Student: This site on an RNA methyltransferase from Actinomycetota mixes greasy methionines and a phenylalanine with positively charged arginines and lysines. How does a 67-residue minibinder satisfy both kinds of chemistry?

The target is: MAYDEDLAHRVRELLSGEQGVEEKPMFGGLAFLVDGNMAVVVSGQGGLMVRVRPEETAKLLSREHVAPMVMRGRQMRGWLRVSSAGLETKRQLRPWVSRGMDYARSLPPKERGYASRRGRRSS

The starting binder is: MSDEEKVEILLDIALELGENPEYQHFKEIGIAYESSPKNKEKFIKMVIKELKKDGLEEYLKRLEENQ

A model of the two together, with the target as the first chain:
Amino acid sequence: MAYDEDLAHRVRELLSGEQGVEEKPMFGGLAFLVDGNMAVVVSGQGGLMVRVRPEETAKLLSREHVAPMVMRGRQMRGWLRVSSAGLETKRQLRPWVSRGMDYARSLPPKERGYASRRGRRSS
Amino acid sequence: MSDEEKVEILLDIALELGENPEYQHFKEIGIAYESSPKNKEKFIKMVIKELKKDGLEEYLKRLEENQ
């Protein structure tokens, strides 16, 4: 297991009772999806990757414990890394989980490939 | 073409297509891959498999044929 299981448990507890939430282990991390859209990822490198509105990305990067998500040498608009130091309490963690969930819920619902068959009728 | 080179090309395409909301799931796959621990090589075949599920391999083949 490459991801922080305690952080994953804490995220899961915050999302108990939410509709449409699915967990998917991916490449050593644990992604939480809502209605097929990825909201947050408990990273295999530590911390939490949080999906945010693309236009809010630059503003949120000014916050302590927040770093850009970089892929192929490019900063990913709409995605942030929050280090474990900024997630130590429920008071710190909840706003980030809520932000990721709120944005992901604003997106069109999706049927996620093979994994989505586990929770729904599909062929 | 090596699997590593293929992943690099597929991720570049996934980023470009993922700016379109209809294809944003390609970006999600790339994001999950970039969150991997330091031993990313063991996930290369899985990333390629996930990207292929929505026809990205066919798109890549067409690009190669037009070169």

Tutor: We can compare each mutant with the parent sequence, meaning the best design so far. Every structure and outcome here is a computed view of the interface, not a laboratory measurement.

Student: Is A32Y, in the binder's second helix, an upgrade for binding?

Tutor: No, it's a predicted downgrade. The alanine rests against target M26 and F27, and with tyrosine the binder cannot be placed reliably. The ring probably needs more room than they leave.

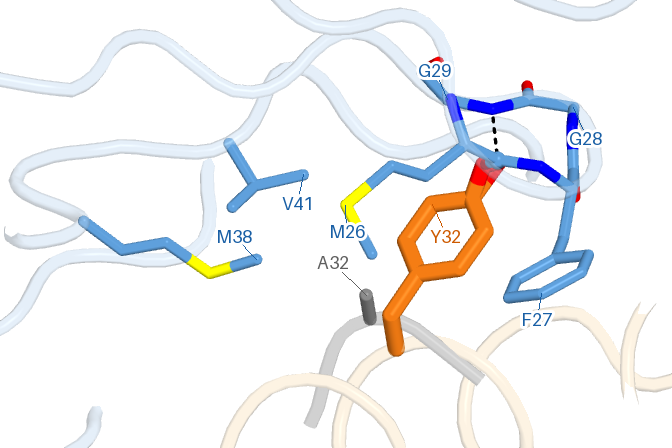
A32Y near target M26 and F27, with the old side chain gray, the new one orange and target residues blue. The close-ups each come from a single predicted structure, whose polar contacts are dashed; the discussion ignores those that don't recur across predictions.

Student: Up, down or flat: binding after G30P, in the same helix?

Tutor: Flat, as modelled. Glycine grazes target M71, while proline packs against it. Target F27 gains binder K42 but loses binder I29 and V47, so the changes may cancel. The parent keeps glycine.

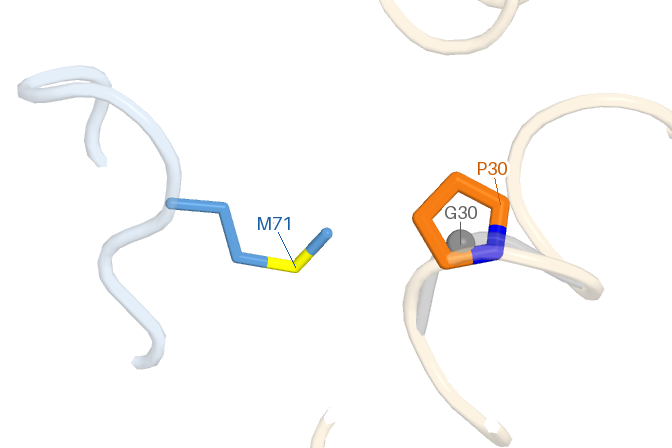
G30P beside target M71.

Student: How does D12N, in the first helix, affect affinity?

Tutor: Predicted affinity decreases. Aspartate forms a salt bridge with target R72, whereas the mutant has no dependable binding arrangement. A side chain both short and neutral may hold that arginine poorly.

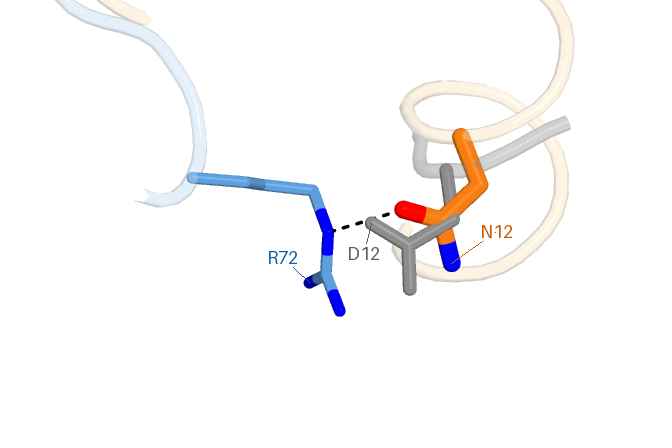
D12N beside target R72.

Student: Is the A32I mutant an improvement?

Tutor: No, it's a computed step backward. Alanine's fit against target M26 and F27 gives way to an uncertain placement. Isoleucine is suitably greasy, so its branched bulk is the likelier problem.

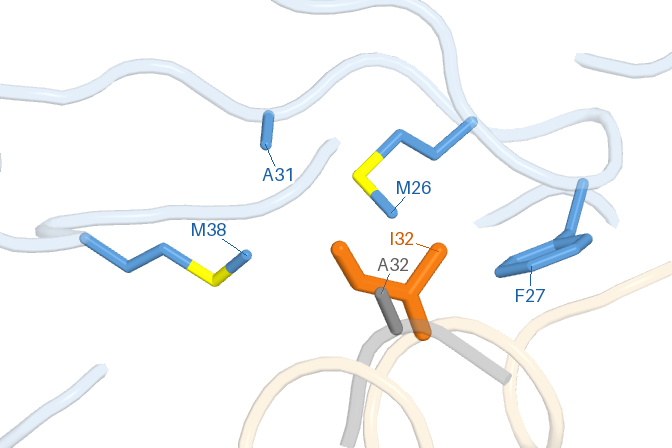
A32I near target M26, F27 and M38.

Student: Does D12I make this a better binder?

Tutor: No, a worse one by prediction. Isoleucine can neither pair with the charge of target R72 nor hydrogen-bond to it, which may explain why no convincing complex emerges.

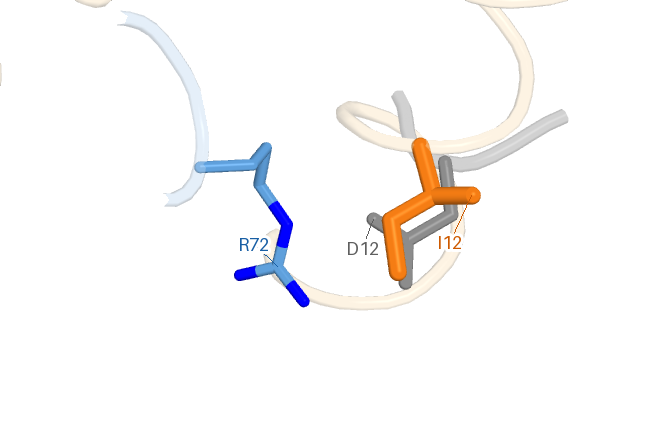
D12I laid onto the parent's pose, beside target R72.

Student: Are E28T and S35K in the second helix, with F43A in the third, an upgrade?

Tutor: No, a predicted downgrade, with no trustworthy pose. In the parent, E28 forms a salt bridge with target R51 and a hydrogen bond to the backbone of target M38. Binder S35 lies against target S43 and M49, and binder F43 against target F27 and G28. Lost charge, crowding or lost packing could each be responsible.

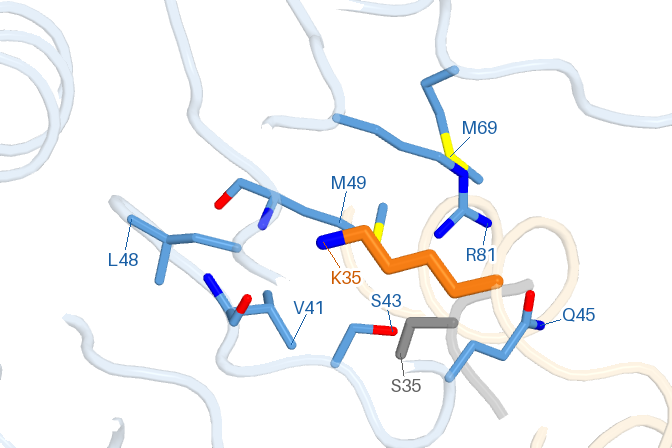
S35K laid onto the parent's pose, near target S43, M49 and R81.

Student: Up, down or flat after E28R and E34Q in the second helix, plus E50T in the third?

Tutor: Down, and the modelled placement is uncertain. Binder E28 and E50 pair with target R51 and K24 respectively, while binder E34 rests on target M69 and M71. Removing acids and adding an arginine plausibly suits this positive surface badly, though no substitution is isolated.

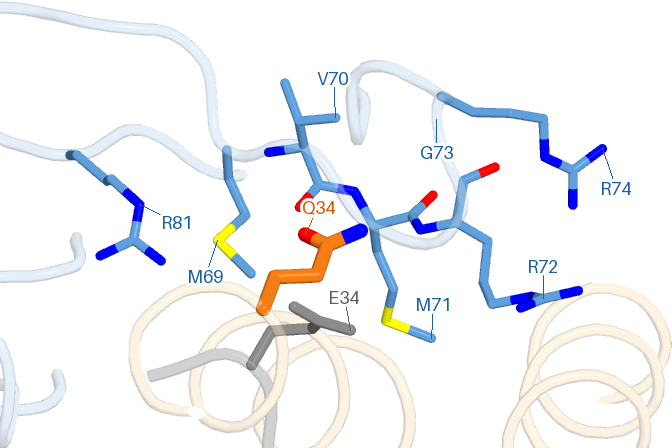
E34Q laid onto the parent's pose, near target M69, M71 and R81.

Student: What does I29Y, in the second helix, do to affinity?

Tutor: Computed affinity increases greatly. Isoleucine touches target F27, whereas tyrosine settles on target M26, and aromatic rings often pack well against methionine. Binder E28 also gains target W79, and binder S36 hydrogen-bonds to the backbone of target G44, although the salt bridge from binder E8 to target R72 goes. The benefit may come from this wider resettling. This mutant becomes the parent sequence.

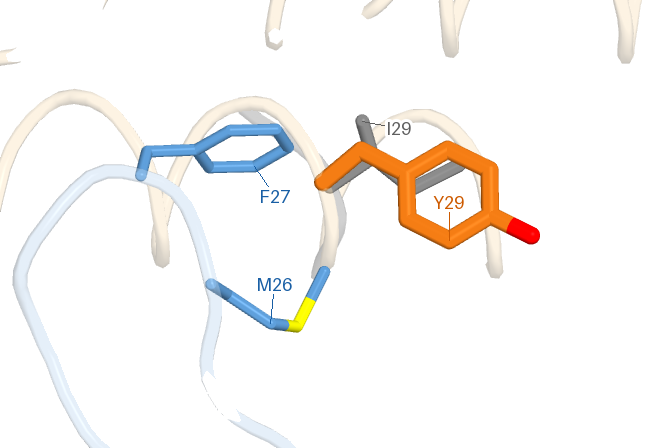
I29Y beside target M26 and F27.

Student: Is the mutant combining D12Y, Y33E and S36A an improvement?

Tutor: No, it's a large predicted step backward, without a credible pose. It gives up the salt bridge to target R72, the second-helix ring lying on target F27, and the loop hydroxyl bonded to the backbone of target G29 and G44. Their shares of the loss cannot be separated.

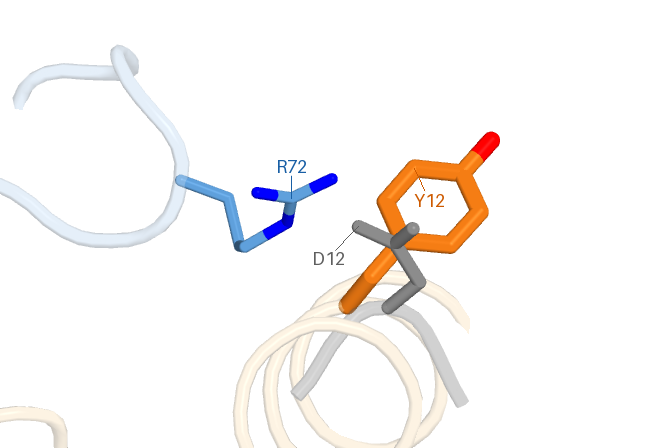
D12Y laid onto the parent's pose, beside target R72.

Student: Does L15I, in the first helix, make a better binder?

Tutor: Yes, it's predicted to, and it is carried forward. Both side chains touch target M71, R72 and M76, so their direct contacts don't explain the gain. The different branching may adjust nearby packing, since target M71 now meets binder I31 instead of binder L11.

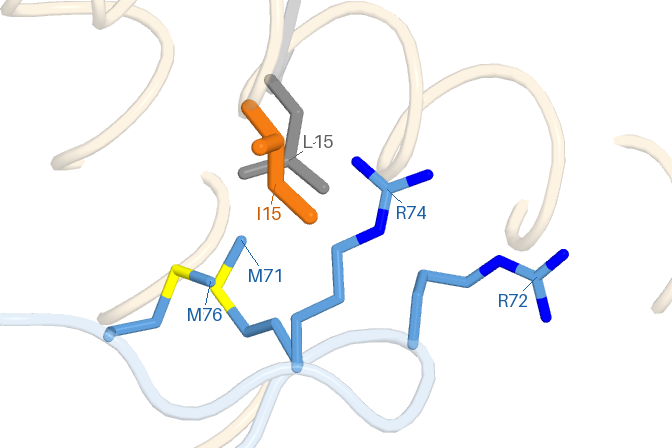
L15I among target M71, R72 and M76.

Student: Are I15M, E34M and the loop substitution N39I together an upgrade?

Tutor: No, a computed downgrade. Binder position 15 keeps its partners, and position 39 still only brushes the target. Binder M34 stays on target M71 and gains a backbone hydrogen bond to target R81, but leaves target M69, while binder I31 loses target M71. Poorer packing on these methionines is one possible cause.

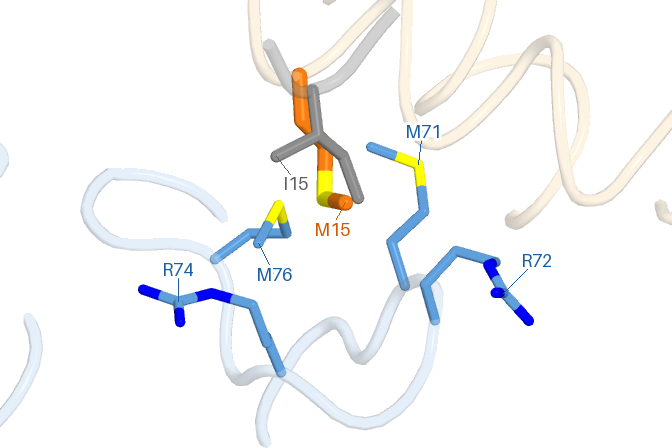
I15M among target M71, R72 and M76.

Student: Up, down or flat after Q24S, E28D and I31V, all in the second helix?

Tutor: Down, by prediction. Binder position 24 switches its hydrogen bond from target R51 to K110. Binder D28 keeps the salt bridge to target R51 but loses target W79 and the bond to target M38's backbone. Valine retains target M69 and W79 but misses M49, M71 and M76. Each side chain is shorter, suggesting that reach matters somewhere in this group.

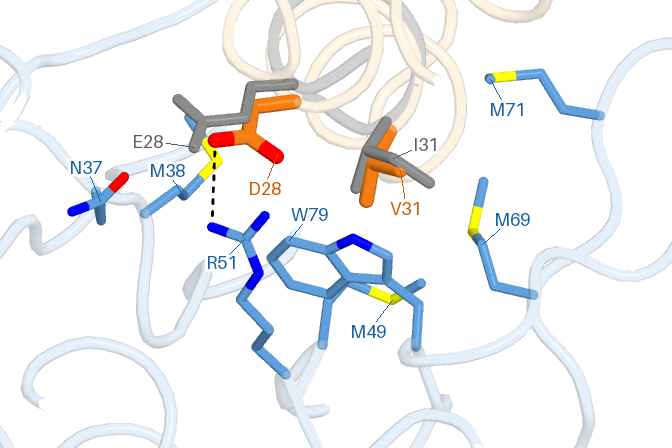
E28D and I31V near target M38, M49, R51 and W79.

Student: What is the effect of N39Q on affinity?

Tutor: Predicted affinity decreases sharply, and no reliable complex remains. The binder's asparagine only skims target F27 and G28, so the contacts don't explain so large a loss.

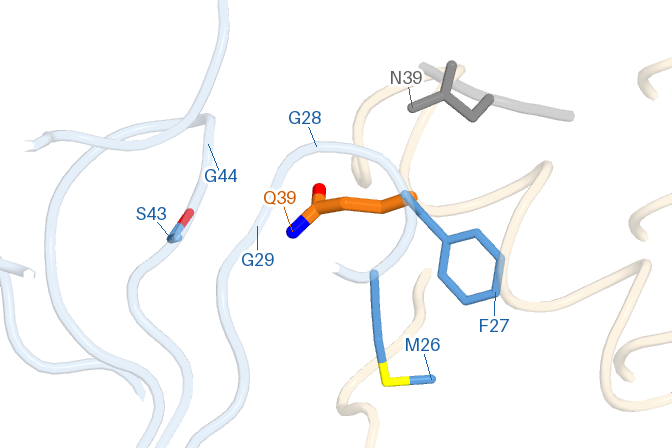
N39Q laid onto the parent's pose, near target F27 and G28.

Student: Is the S35L mutant an improvement?

Tutor: No, a big step backward in the prediction. Leucine gains packing on target G28, V41 and M49, but the backbone hydrogen bond to target S43 disappears, as does the bond from binder S36 to target G44. Its bulk may push these polar partners apart.

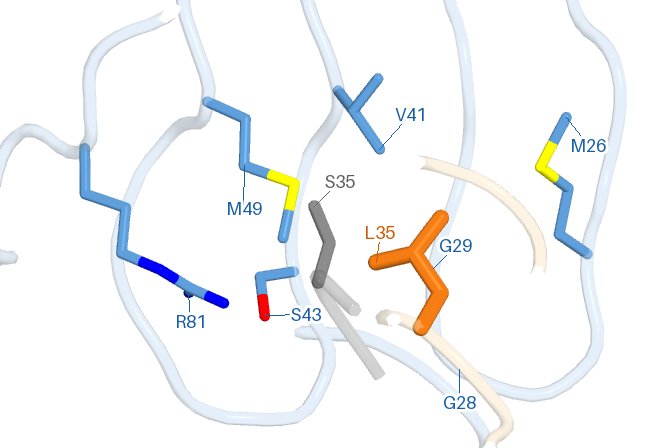
S35L among target G28, V41, S43 and M49.

Student: Do D12Q, Y29I and the loop substitution K38L make a better binder?

Tutor: Yes, as modelled, and this becomes the parent sequence. Glutamine, longer than asparagine, replaces the salt bridge to target R72 with a hydrogen bond. The restored isoleucine trades target M26 for F27 and Y114, and binder H25 and E28 also engage that tyrosine. Where lysine hardly meets target F27, binder L38 forms a backbone-to-backbone hydrogen bond with it and rests on target G28. No single substitution can take the credit, so this doesn't show that isoleucine beats tyrosine.

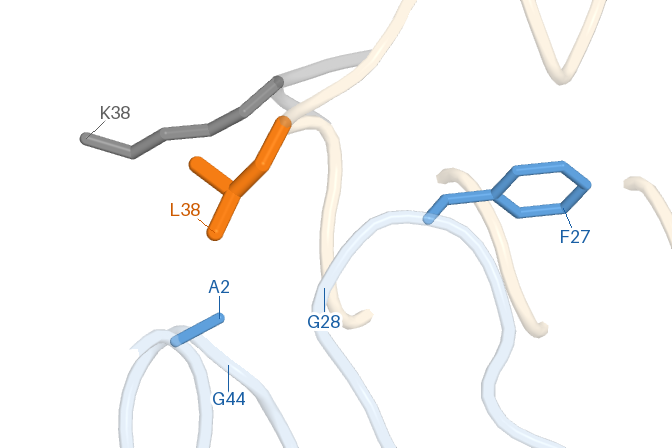
K38L near target F27, G28 and G44.

Student: Is M46V, in the third helix, an upgrade?

Tutor: No, it's a severe predicted downgrade. Methionine spans target M26 and F27, while valine reaches only F27. A long, flexible side chain seems necessary to cover both, and valine is also less comfortable in a helix.

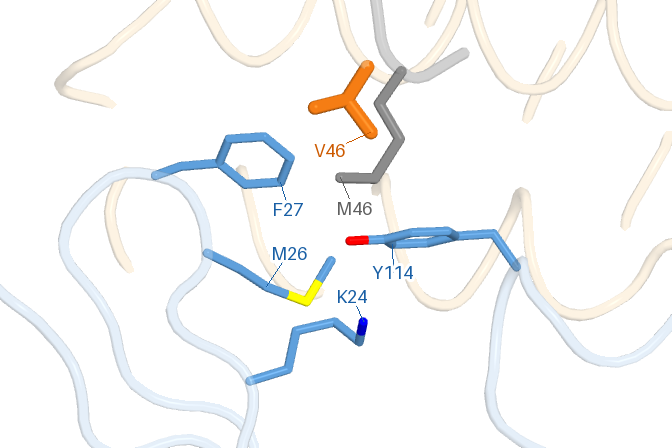
M46V beside target M26 and F27.

Student: Up, down or flat after A32S?

Tutor: Far down, with no dependable computed pose. Serine is small, but it would bring a hydroxyl against the nonpolar side chains of target M26 and F27. Taken with tyrosine and isoleucine, this suggests the position needs something both small and nonpolar.

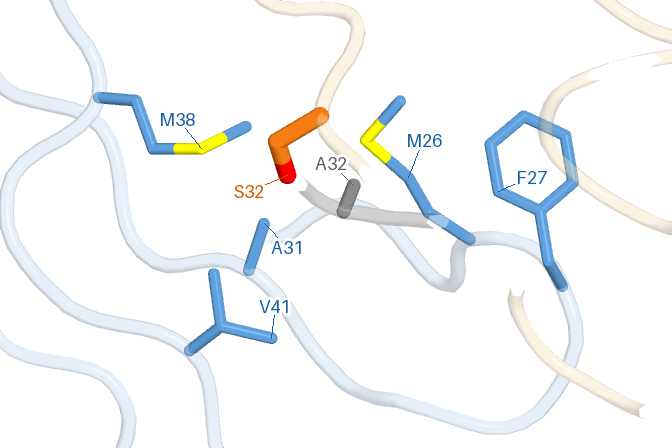
A32S laid onto the parent's pose, near target M26 and F27.

Student: How does I15Y affect affinity?

Tutor: Expected affinity decreases greatly. Isoleucine lies against target M71 and R72, while tyrosine touches target M71 and M76. Target R72 also loses its packing with binder L11 and its hydrogen bond with binder Q12, which now merely rests against it. The ring may disturb how the first helix holds that arginine.

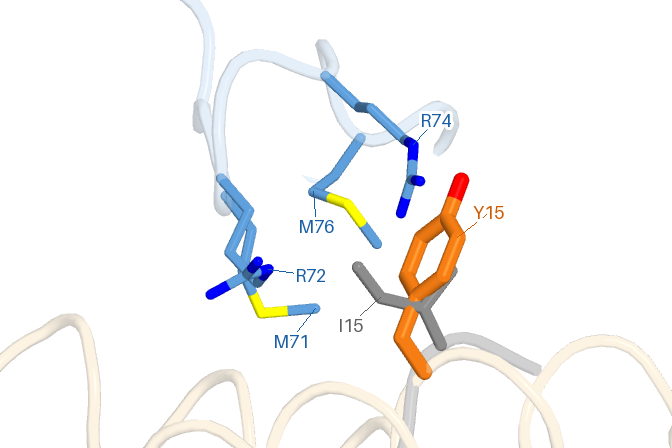
I15Y among target M71, R72 and M76.

Student: Which design ranks best overall?

Tutor: The one carrying D12Q, L15I and K38L, with isoleucine back at position 29. It is predicted to bind far better than the start, with a confidently modelled interface.

Its sequence is: MSDEEKVEILLQIAIELGENPEYQHFKEIGIAYESSPLNKEKFIKMVIKELKKDGLEEYLKRLEENQ

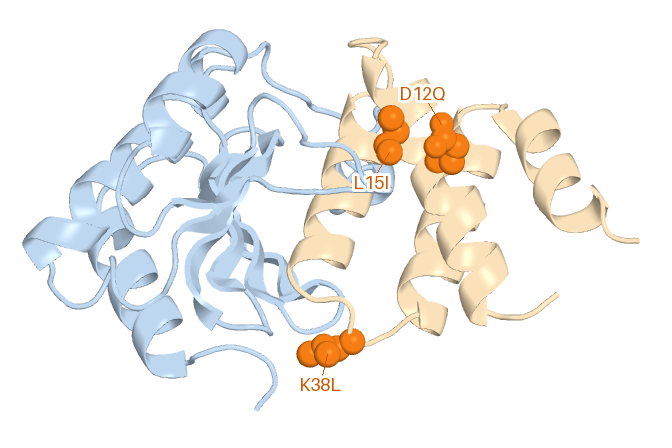
The whole final complex, with the target pale blue, the binder pale orange and side chains that differ from the start as orange spheres.

Student: So what does this target want from a binder?

Tutor: The predictions favor a closely fitted second helix. Small, nonpolar binder A32 sits against target M26 and F27, and compact binder S35 preserves the hydrogen bonding near target S43 and G44. Binder E28 reaches target R51 and M38, and binder I31 covers the target's methionine cluster and W79, though both are only changed in combinations. At binder position 29, tyrosine is strongly favored as a lone substitution, yet isoleucine serves alongside Q12 and L38.

Around that helix, they favor long, hydrophobic binder M46 over target M26 and F27, branched binder I15 against target M71, and an acid or a longer amide at binder position 12 for target R72. The binder's loop, with S36, L38 and N39, lies along the target's backbone or close to it.

They disfavor bulk at binder positions 32 and 35, a hydroxyl at 32, tyrosine at 15, valine at 46 and, for unclear reasons, glutamine at 39. Combinations that shorten binder E28 or reverse its charge also fare poorly.